# Tuning a minibinder against calcium-binding protein I

The target was calcium-binding protein I from Dictyostelium discoideum.

Target sequence: MASVSEHCLNEIKPTILKCDKNKDRQYSIDEIVQLLKKNSKNPERLAVLLFKSLNKKLDESICFNDIDDREISKNCDKFQDKPEIDIESFLLRFDKNNDKMISHHELKTKLDELGCGNSKKTTDYVFEQIDTNKEGSLSYEDLEGFVKFLKQDNNKKTSLPSV

Starting minibinder: QNNMSSAEIRFIAGFVAKRAKAVLEEAKKKNPKEVKDEIEESMKQVEKMIKILEEDGDEEGKKTMEELLELLKKLKQ

The two are predicted to dock like this:
């Protein structure tokens, strides 16, 4: 089975070469996400993994020559299960104004799009419980605590209180 | 659904689960008749989330939400 890093490299490099024969165009993480959308359910997660594996900040850009297959293969396993990958992927998808926070409006909108109902009540409750600064937005630290909570639940079969 | 990644679906499922757990705790402290509507609303939300997780192929998340649904059903009785 091809690794996530191999899949990403086999699609990103060929796609860039079609559009940039001089290999000098700079791509933001958002542009890499657009390239990956064609063949991936998780383009944000792959883009974050790519940048982290190349030791690039997410607000930097990359060119074709930055994409070092050996570095990606070496480093991808180090980051694959880390909670910051999930958090940064989530922020990249939701955070329209790039302030590294999720607003009440942004979360409610995503719940509405999902169609599971009770979007306002669910959003209000989440903000009441995890918006520690009471600024009306969820910070990276708020999301980090929540991701760790979710992973802890998944590792235990019964974490719900007895009725 | 097609517009959302598995990571987004998992985060949102966690938010839904957290609220449903709060409904369970409130129902333990209060007269269940007083929170009957909240239990029903939470059950409907959880049921829809189970279908979304099934379509996404998240069996672990689906199982967690099904356990939560069974607890809500017991309180409704």
């Amino acid at each position: 089975m091809a690794s996530v890093s191999e899949h990403c490299l086999n699609e990103i490099k060929p796609t860039i070469l079609k559009c940039d024969k001089n290999k000098d165009r700079q791509y933001s993480i958002d542009e890499i996400v657009q390239l990956l959308k064609k063949n991936s359910k998780n383009p944000e997660r792959l883009a974050v993994l790519l940048f982290k594996s190349l030791n690039k900040k997410l607000d930097e850009s990359i060119c074709f020559n930055d994409i070092d297959d050996r570095e990606i293969s070496k480093n991808c396993d180090k980051f694959q299960d880390k909670p910051e990958i999930d958090i940064e992927s989530f922020l990249l998808r939701f955070d329209k104004n790039n302030d590294k926070m999720i607003s009440h409006h942004e979360l409610k909108t995503k719940l509405d799009e999902l169609g599971c109902g009770n979007s306002k009540k669910t959003t209000d409750y989440v903000f009441e419980q995890i918006d520690t600064n009471k600024e009306g937005s969820l910070s990276y630290e708020d999301l980090e605590g929540f991701v760790k909570f979710l992973k802890q639940d998944n590792n235990k079969k019964t974490s719900l209180p007895s009725v | 659904q097609n517009n959302m990644s598995s990571a987004e679906i998992r985060f949102i499922a966690g938010f839904v689960a957290k609220r449903a757990k709060a409904v369970l705790e409130e129902a333990k402290k209060k007269n269940p008749k007083e929170v009957k509507d909240e239990i029903e609303e939470s059950m409907k939300q959880v049921e829809k989330m189970i279908k979304i997780l099934e379509e996404d192929g998240d069996e672990e998340g689906k199982k967690t939400m099904e356990e939560l649904l069974e607890l809500l059903k017991k309180l409704k009785q």

All structures and mutation effects described here were predicted by computer, not measured.

## The contact faces of the three helices

The first candidate, Glu67Phe, replaced a glutamate in the binder's third helix that grazed the target's Lys157 and Leu160. The change decreased predicted affinity and was dropped. No reliable bound arrangement emerged, so contacts could not explain the loss.

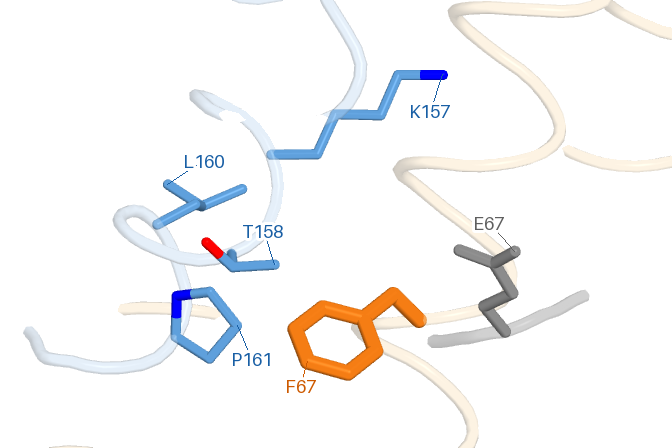
Glu67Phe near target Lys157 and Leu160, with the old side chain gray, the new one orange and target residues blue. Each close-up shows one of several predicted models, with close polar atoms joined by dashes; some don't hold up in repeat predictions, and the text doesn't count them.

Phe15Tyr+Ile52Glu+Glu67Trp changed that glutamate again, along with a ring lying against target Leu107, Val126 and Phe146 and an isoleucine on target Leu114. Here the mutations sharply lowered predicted binding and left the binder's placement uncertain. Putting a hydroxyl and a charge against greasy surfaces may have contributed.

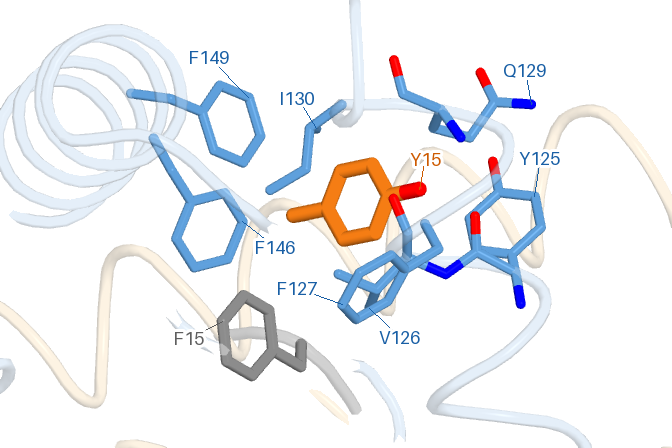
Phe15Tyr with target Tyr125, Val126 and Phe146.

Lys48Tyr swapped a second-helix lysine that rested on target Cys116. The variant was modelled as a poorer binder than the starting design. It found no convincing placement, perhaps because a rigid ring suited this spot less than a flexible chain.

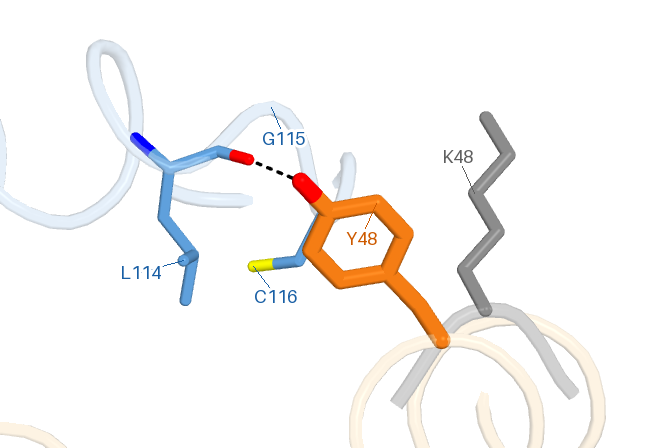
Lys48Tyr beside target Leu114, Gly115 and Cys116.

Glu8Ile+Phe11Met+Glu41His altered three contacts. Binder Glu8 had formed salt bridges with target Arg93 and Lys110, binder Phe11 had touched target Phe90, Phe146 and Val147, and binder Glu41 had engaged target Asn118 and Lys121. Predicted binding was severely impaired. No dependable complex formed, plausibly because charge pairing and aromatic packing were removed together.

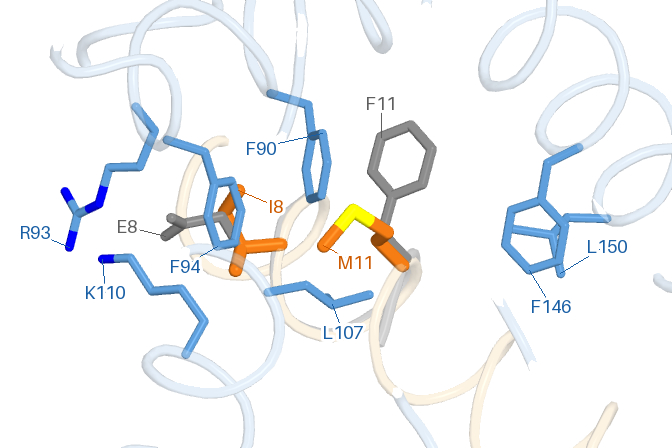
Glu8Ile and Phe11Met with target Phe90, Arg93, Lys110 and Phe146.

Glu41Asp+Lys48Val revisited the glutamate paired with target Lys121 and the lysine on target Cys116. This candidate was predicted to bind more tightly and became the best design so far. Binder Asp41 gave up the salt bridge but packed against and hydrogen-bonded to target Asn118, while binder Val48 stayed on target Cys116. A compact nonpolar group may suit that cysteine, though neither mutation was tested alone.

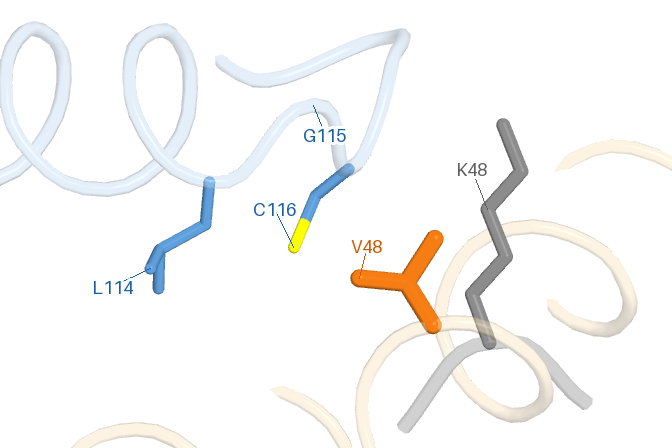
Lys48Val beside target Leu114, Gly115 and Cys116.

## The first helix and the target's aromatic residues

In Arg10Lys+Phe11Met+Val48Ile, the original arginine had hydrogen-bonded to target Ser162, the phenylalanine had nestled among target residues including Ile87, Phe90, Phe146 and Val147, and the valine had touched target Cys116. The changes reduced computed affinity. Binder Lys10 found no lasting partner, Met11 kept only the two target phenylalanines, and Ile48 stayed on the cysteine. The thinner contacts at positions 10 and 11 were the likely cost.

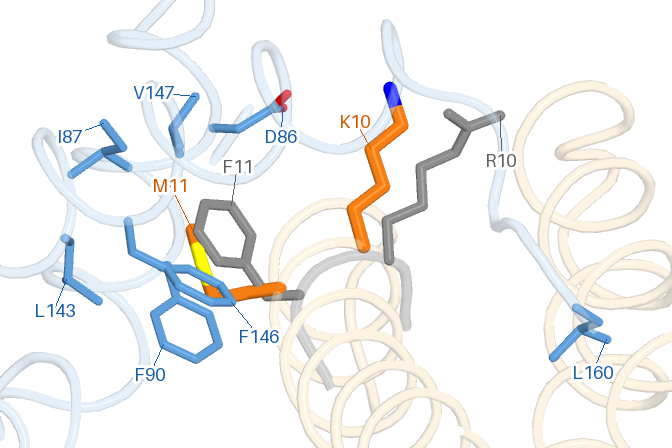
Phe11Met and Arg10Lys with target Ile87, Phe90, Phe146 and Val147.

Phe15His+Ala22Gly replaced the ring amid target Phe90, Leu107, Val126 and Phe146, plus an alanine on target Tyr125. Here modelled binding fell steeply, with no trustworthy placement. Histidine is more polar than phenylalanine and glycine tends to loosen helices, so either could have been responsible.

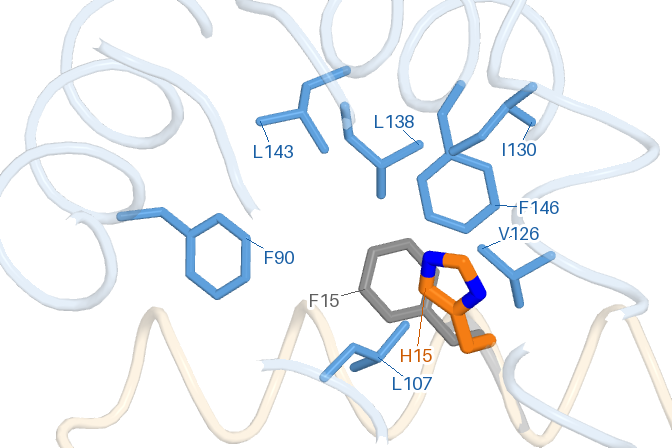
Phe15His with target Phe90, Leu107, Val126 and Phe146.

Gly14Ala added a methyl group where the binder had only brushed target Phe146. The variant behaved as an improved binder in the prediction and was carried forward. Binder Ala14 now sat against that ring, while binder Lys21 and Thr64 gained contacts along the target's Ser159 to Pro161 stretch. Alanine probably filled a small gap and may also have steadied the helix.

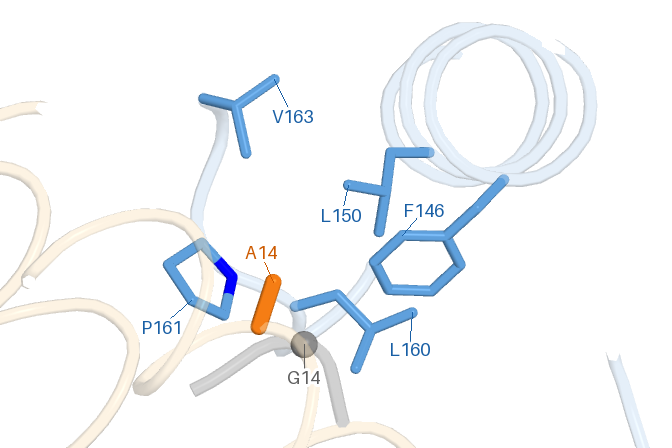
Gly14Ala near target Phe146, Leu150 and Pro161.

Phe11Met+Thr64Lys changed the ring spanning target Asp86, Ile87, Phe90, Phe146, Val147 and Val163, and the threonine lying along target Ser159 to Pro161. Binding was predicted to be greatly impaired. Binder Met11 retained only target Phe90 and Val163, and binder Lys64 rested on target Leu160 and Pro161. Lost aromatic packing was a plausible cause, although binder Glu38 also lost a salt bridge to target Lys121.

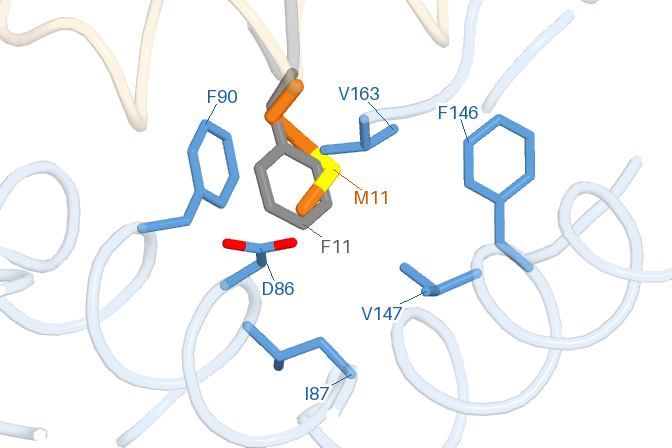
Phe11Met with target Ile87, Phe90, Phe146 and Val163.

Before Glu8Asp+Ala17Met+Lys21Arg, the glutamate had lain against target Phe90, Arg93 and Phe94, the alanine against target Leu160 and Pro161, and the lysine had paired with target Asp153. This candidate was expected to bind far more loosely and could not be placed reliably. Both charges were conserved, suggesting that altered reach or added bulk was the trouble.

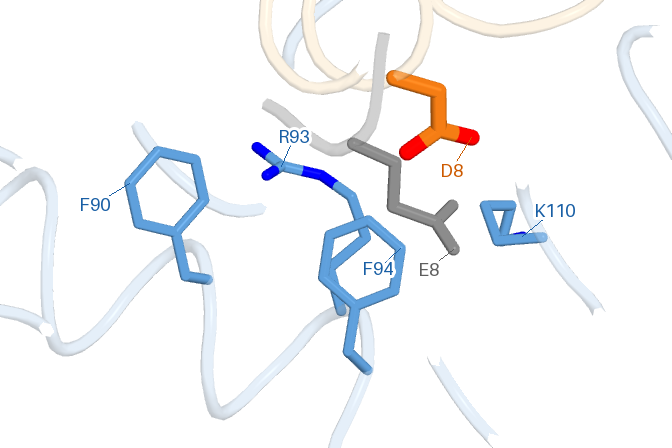
Glu8Asp with target Phe90, Arg93, Phe94 and Lys110.

Met4Phe+Phe11Leu exchanged a loop methionine on target Lys110 and Leu114, along with the ring reaching from target Ile87 to Val147. The pair greatly decreased predicted affinity. Binder Phe4 added a contact with target Glu113, but binder Leu11 touched only target Phe90 and Phe94. Being hydrophobic was apparently not enough at position 11 without the ring's breadth.

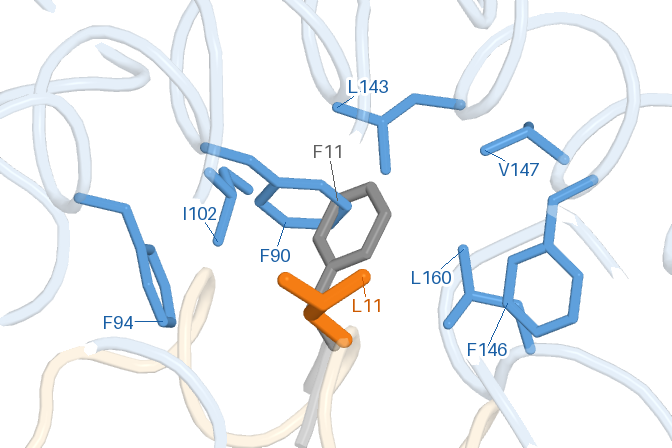
Phe11Leu with target Phe90, Phe94, Phe146 and Val147.

Ala14Leu enlarged the alanine resting on target Phe146. Here a single mutation lowered computed binding substantially. Binder Leu14 reached target Leu150, Pro161 and Val163 as well, but binder Phe11, Lys18 and Lys21 each lost a contact. Leucine probably overfilled the space that alanine fitted, gaining contacts at its neighbours' expense.

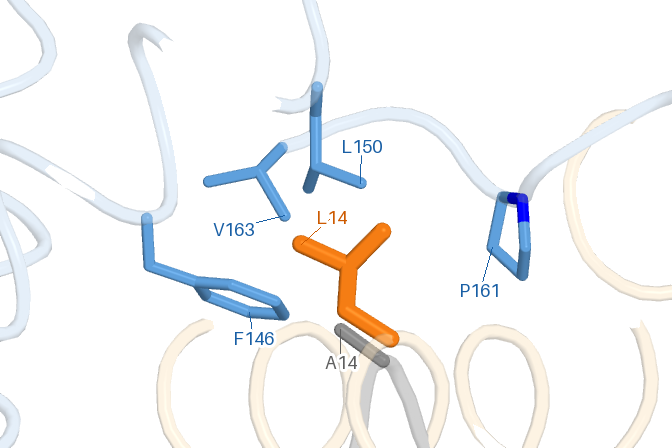
Ala14Leu among target Phe146, Leu150, Pro161 and Val163.

## The binder's amino end and the target's tail

Asn2Tyr+Ala13Thr+Leu68Thr involved an asparagine on target Leu114, an alanine skimming target Pro161, and a leucine with no consistent partner. The variant was modelled as a weaker binder than the best design so far. Contacts changed little, with binder Thr68 just reaching target Ser159, and offered no clear explanation.

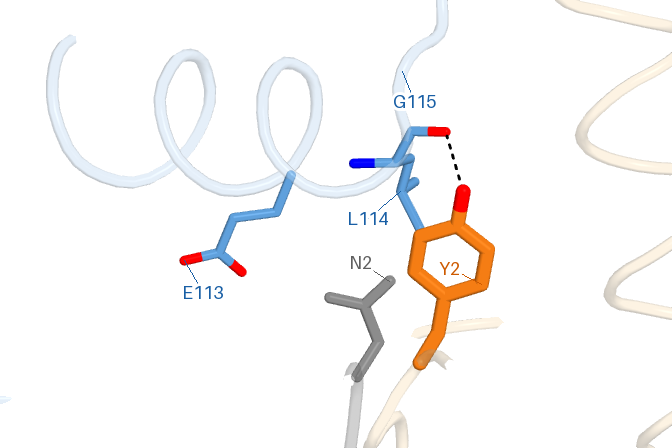
Asn2Tyr beside target Glu113, Leu114 and Gly115.

Ala7Asn+Leu53Phe+Thr64Lys replaced an alanine on target Ser89, a leucine without lasting target contact, and the threonine along target Ser159 to Pro161. Predicted binding improved, and all three mutations were kept. Binder Asn7 made hydrogen bonds with target Asn42 and Ser89, binder Lys64 did so with target Asn154 and Ser159, and binder Phe53 still had no regular partner. The new polar links may have helped, but no mutation was isolated, and Thr64Lys had also appeared in a much weaker candidate.

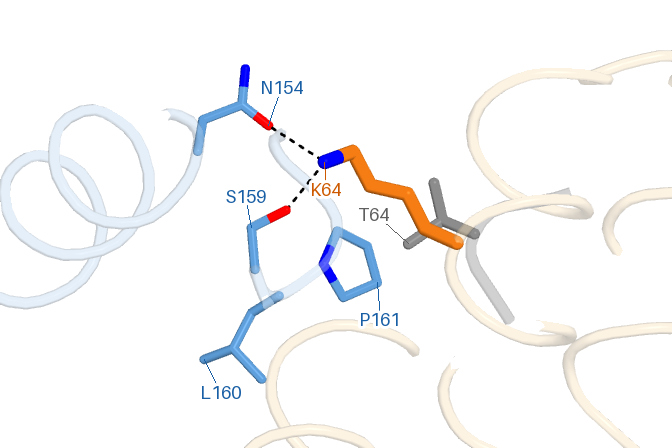
Thr64Lys with target Asn154, Ser159, Leu160 and Pro161.

## Along the binding face of the first helix

Ala14Gln+Phe15Val changed the alanine on target Phe146 and Leu150, and the adjacent ring on target Phe90, Leu107, Val126 and Phe146. This candidate was predicted to bind much more loosely. The binder shifted, its Gln14 leaving target Phe146 and its Val15 losing target Phe90 and Leu107. A long polar group in a small greasy space, beside an underfilled pocket, likely disturbed the fit.

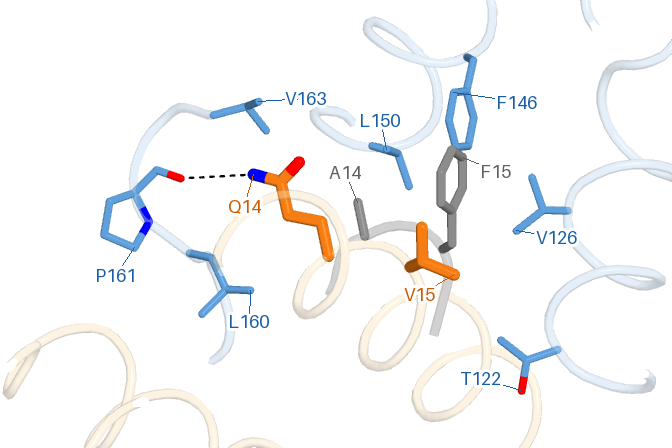
Phe15Val and Ala14Gln with target Val126, Phe146, Leu150 and Val163.

Asn7Ser+Lys44Asn swapped the asparagine bonded to target Asn42 and Ser89, and a lysine that grazed target Cys116. The changes left predicted affinity about the same and were not adopted. Binder Asn44 had no stable contact, while Ser7 hydrogen-bonded to the same two partners as asparagine, suggesting that either small polar residue could serve.

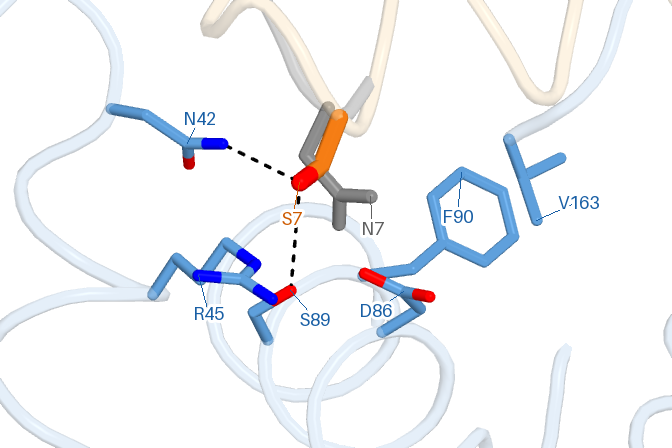
Asn7Ser near target Asn42 and Ser89.

Phe11Met, now alone, replaced the ring touching target Asp86, Ile87, Phe90, Val147 and Val163. The variant behaved as a compromised binder in the prediction. Methionine contacted target Phe90, Phe146 and Val147 but missed the rest, supporting the idea that this site preferred a broad, flat side chain.

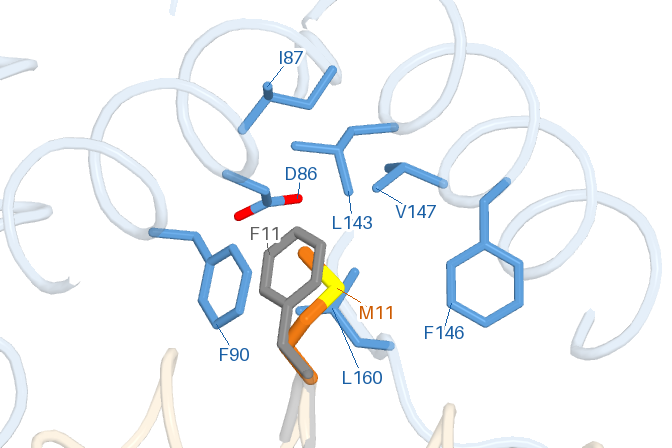
Phe11Met with target Asp86, Ile87, Phe90, Phe146 and Val147.

Val16His changed a valine in light contact with target Leu111 and Thr122. Modelled binding was strongly impaired. Binder His16 pressed on target Cys116 and Thr122, while binder Glu8 lost target Phe90 and binder Phe11 lost target Ile87. The larger, polar ring may have nudged the helix out of its preferred seat.

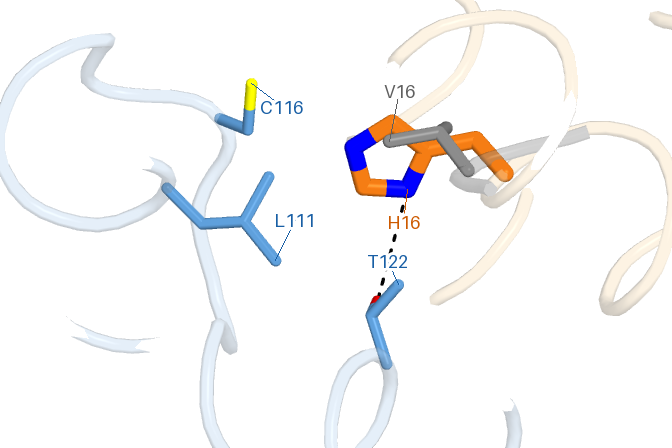
Val16His beside target Leu111, Cys116 and Thr122.

## The whole interface

The best design overall carried Ala7Asn+Gly14Ala+Glu41Asp+Lys48Val+Leu53Phe+Thr64Lys. Its interface was confidently modelled, and its predicted binding was far better than the starting design's.

Final sequence: QNNMSSNEIRFIAAFVAKRAKAVLEEAKKKNPKEVKDEIEDSMKQVEVMIKIFEEDGDEEGKKKMEELLELLKKLKQ

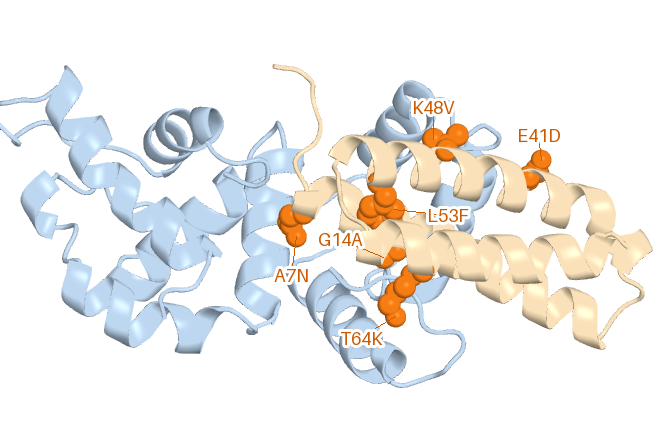
The final complex, with the target pale blue, the binder pale orange and side chains that differ from the start as orange spheres.

The predictions favored a binder anchored by its first helix, with phenylalanines at positions 11 and 15 covering the target's hydrophobic surface around Phe90, Val126, Phe146 and Val147. At binder position 14, alanine beat both glycine and leucine, and at 16 valine beat histidine. Binder Glu8, paired with target Arg93 and Lys110, seemed worth keeping, although it and Phe15 were only ever changed alongside other residues.

Around that core, the favored combinations had a small hydrogen-bonding residue at binder position 7 for target Asn42 and Ser89, aspartate at 41 for target Asn118, valine at 48 for target Leu114 and Cys116, and lysine at 64 for target Asn154 and Ser159. The predictions argued against smaller or more polar replacements for the two anchoring phenylalanines, bulky side chains at binder positions 14 and 16, and aromatic rings at 48 and 67.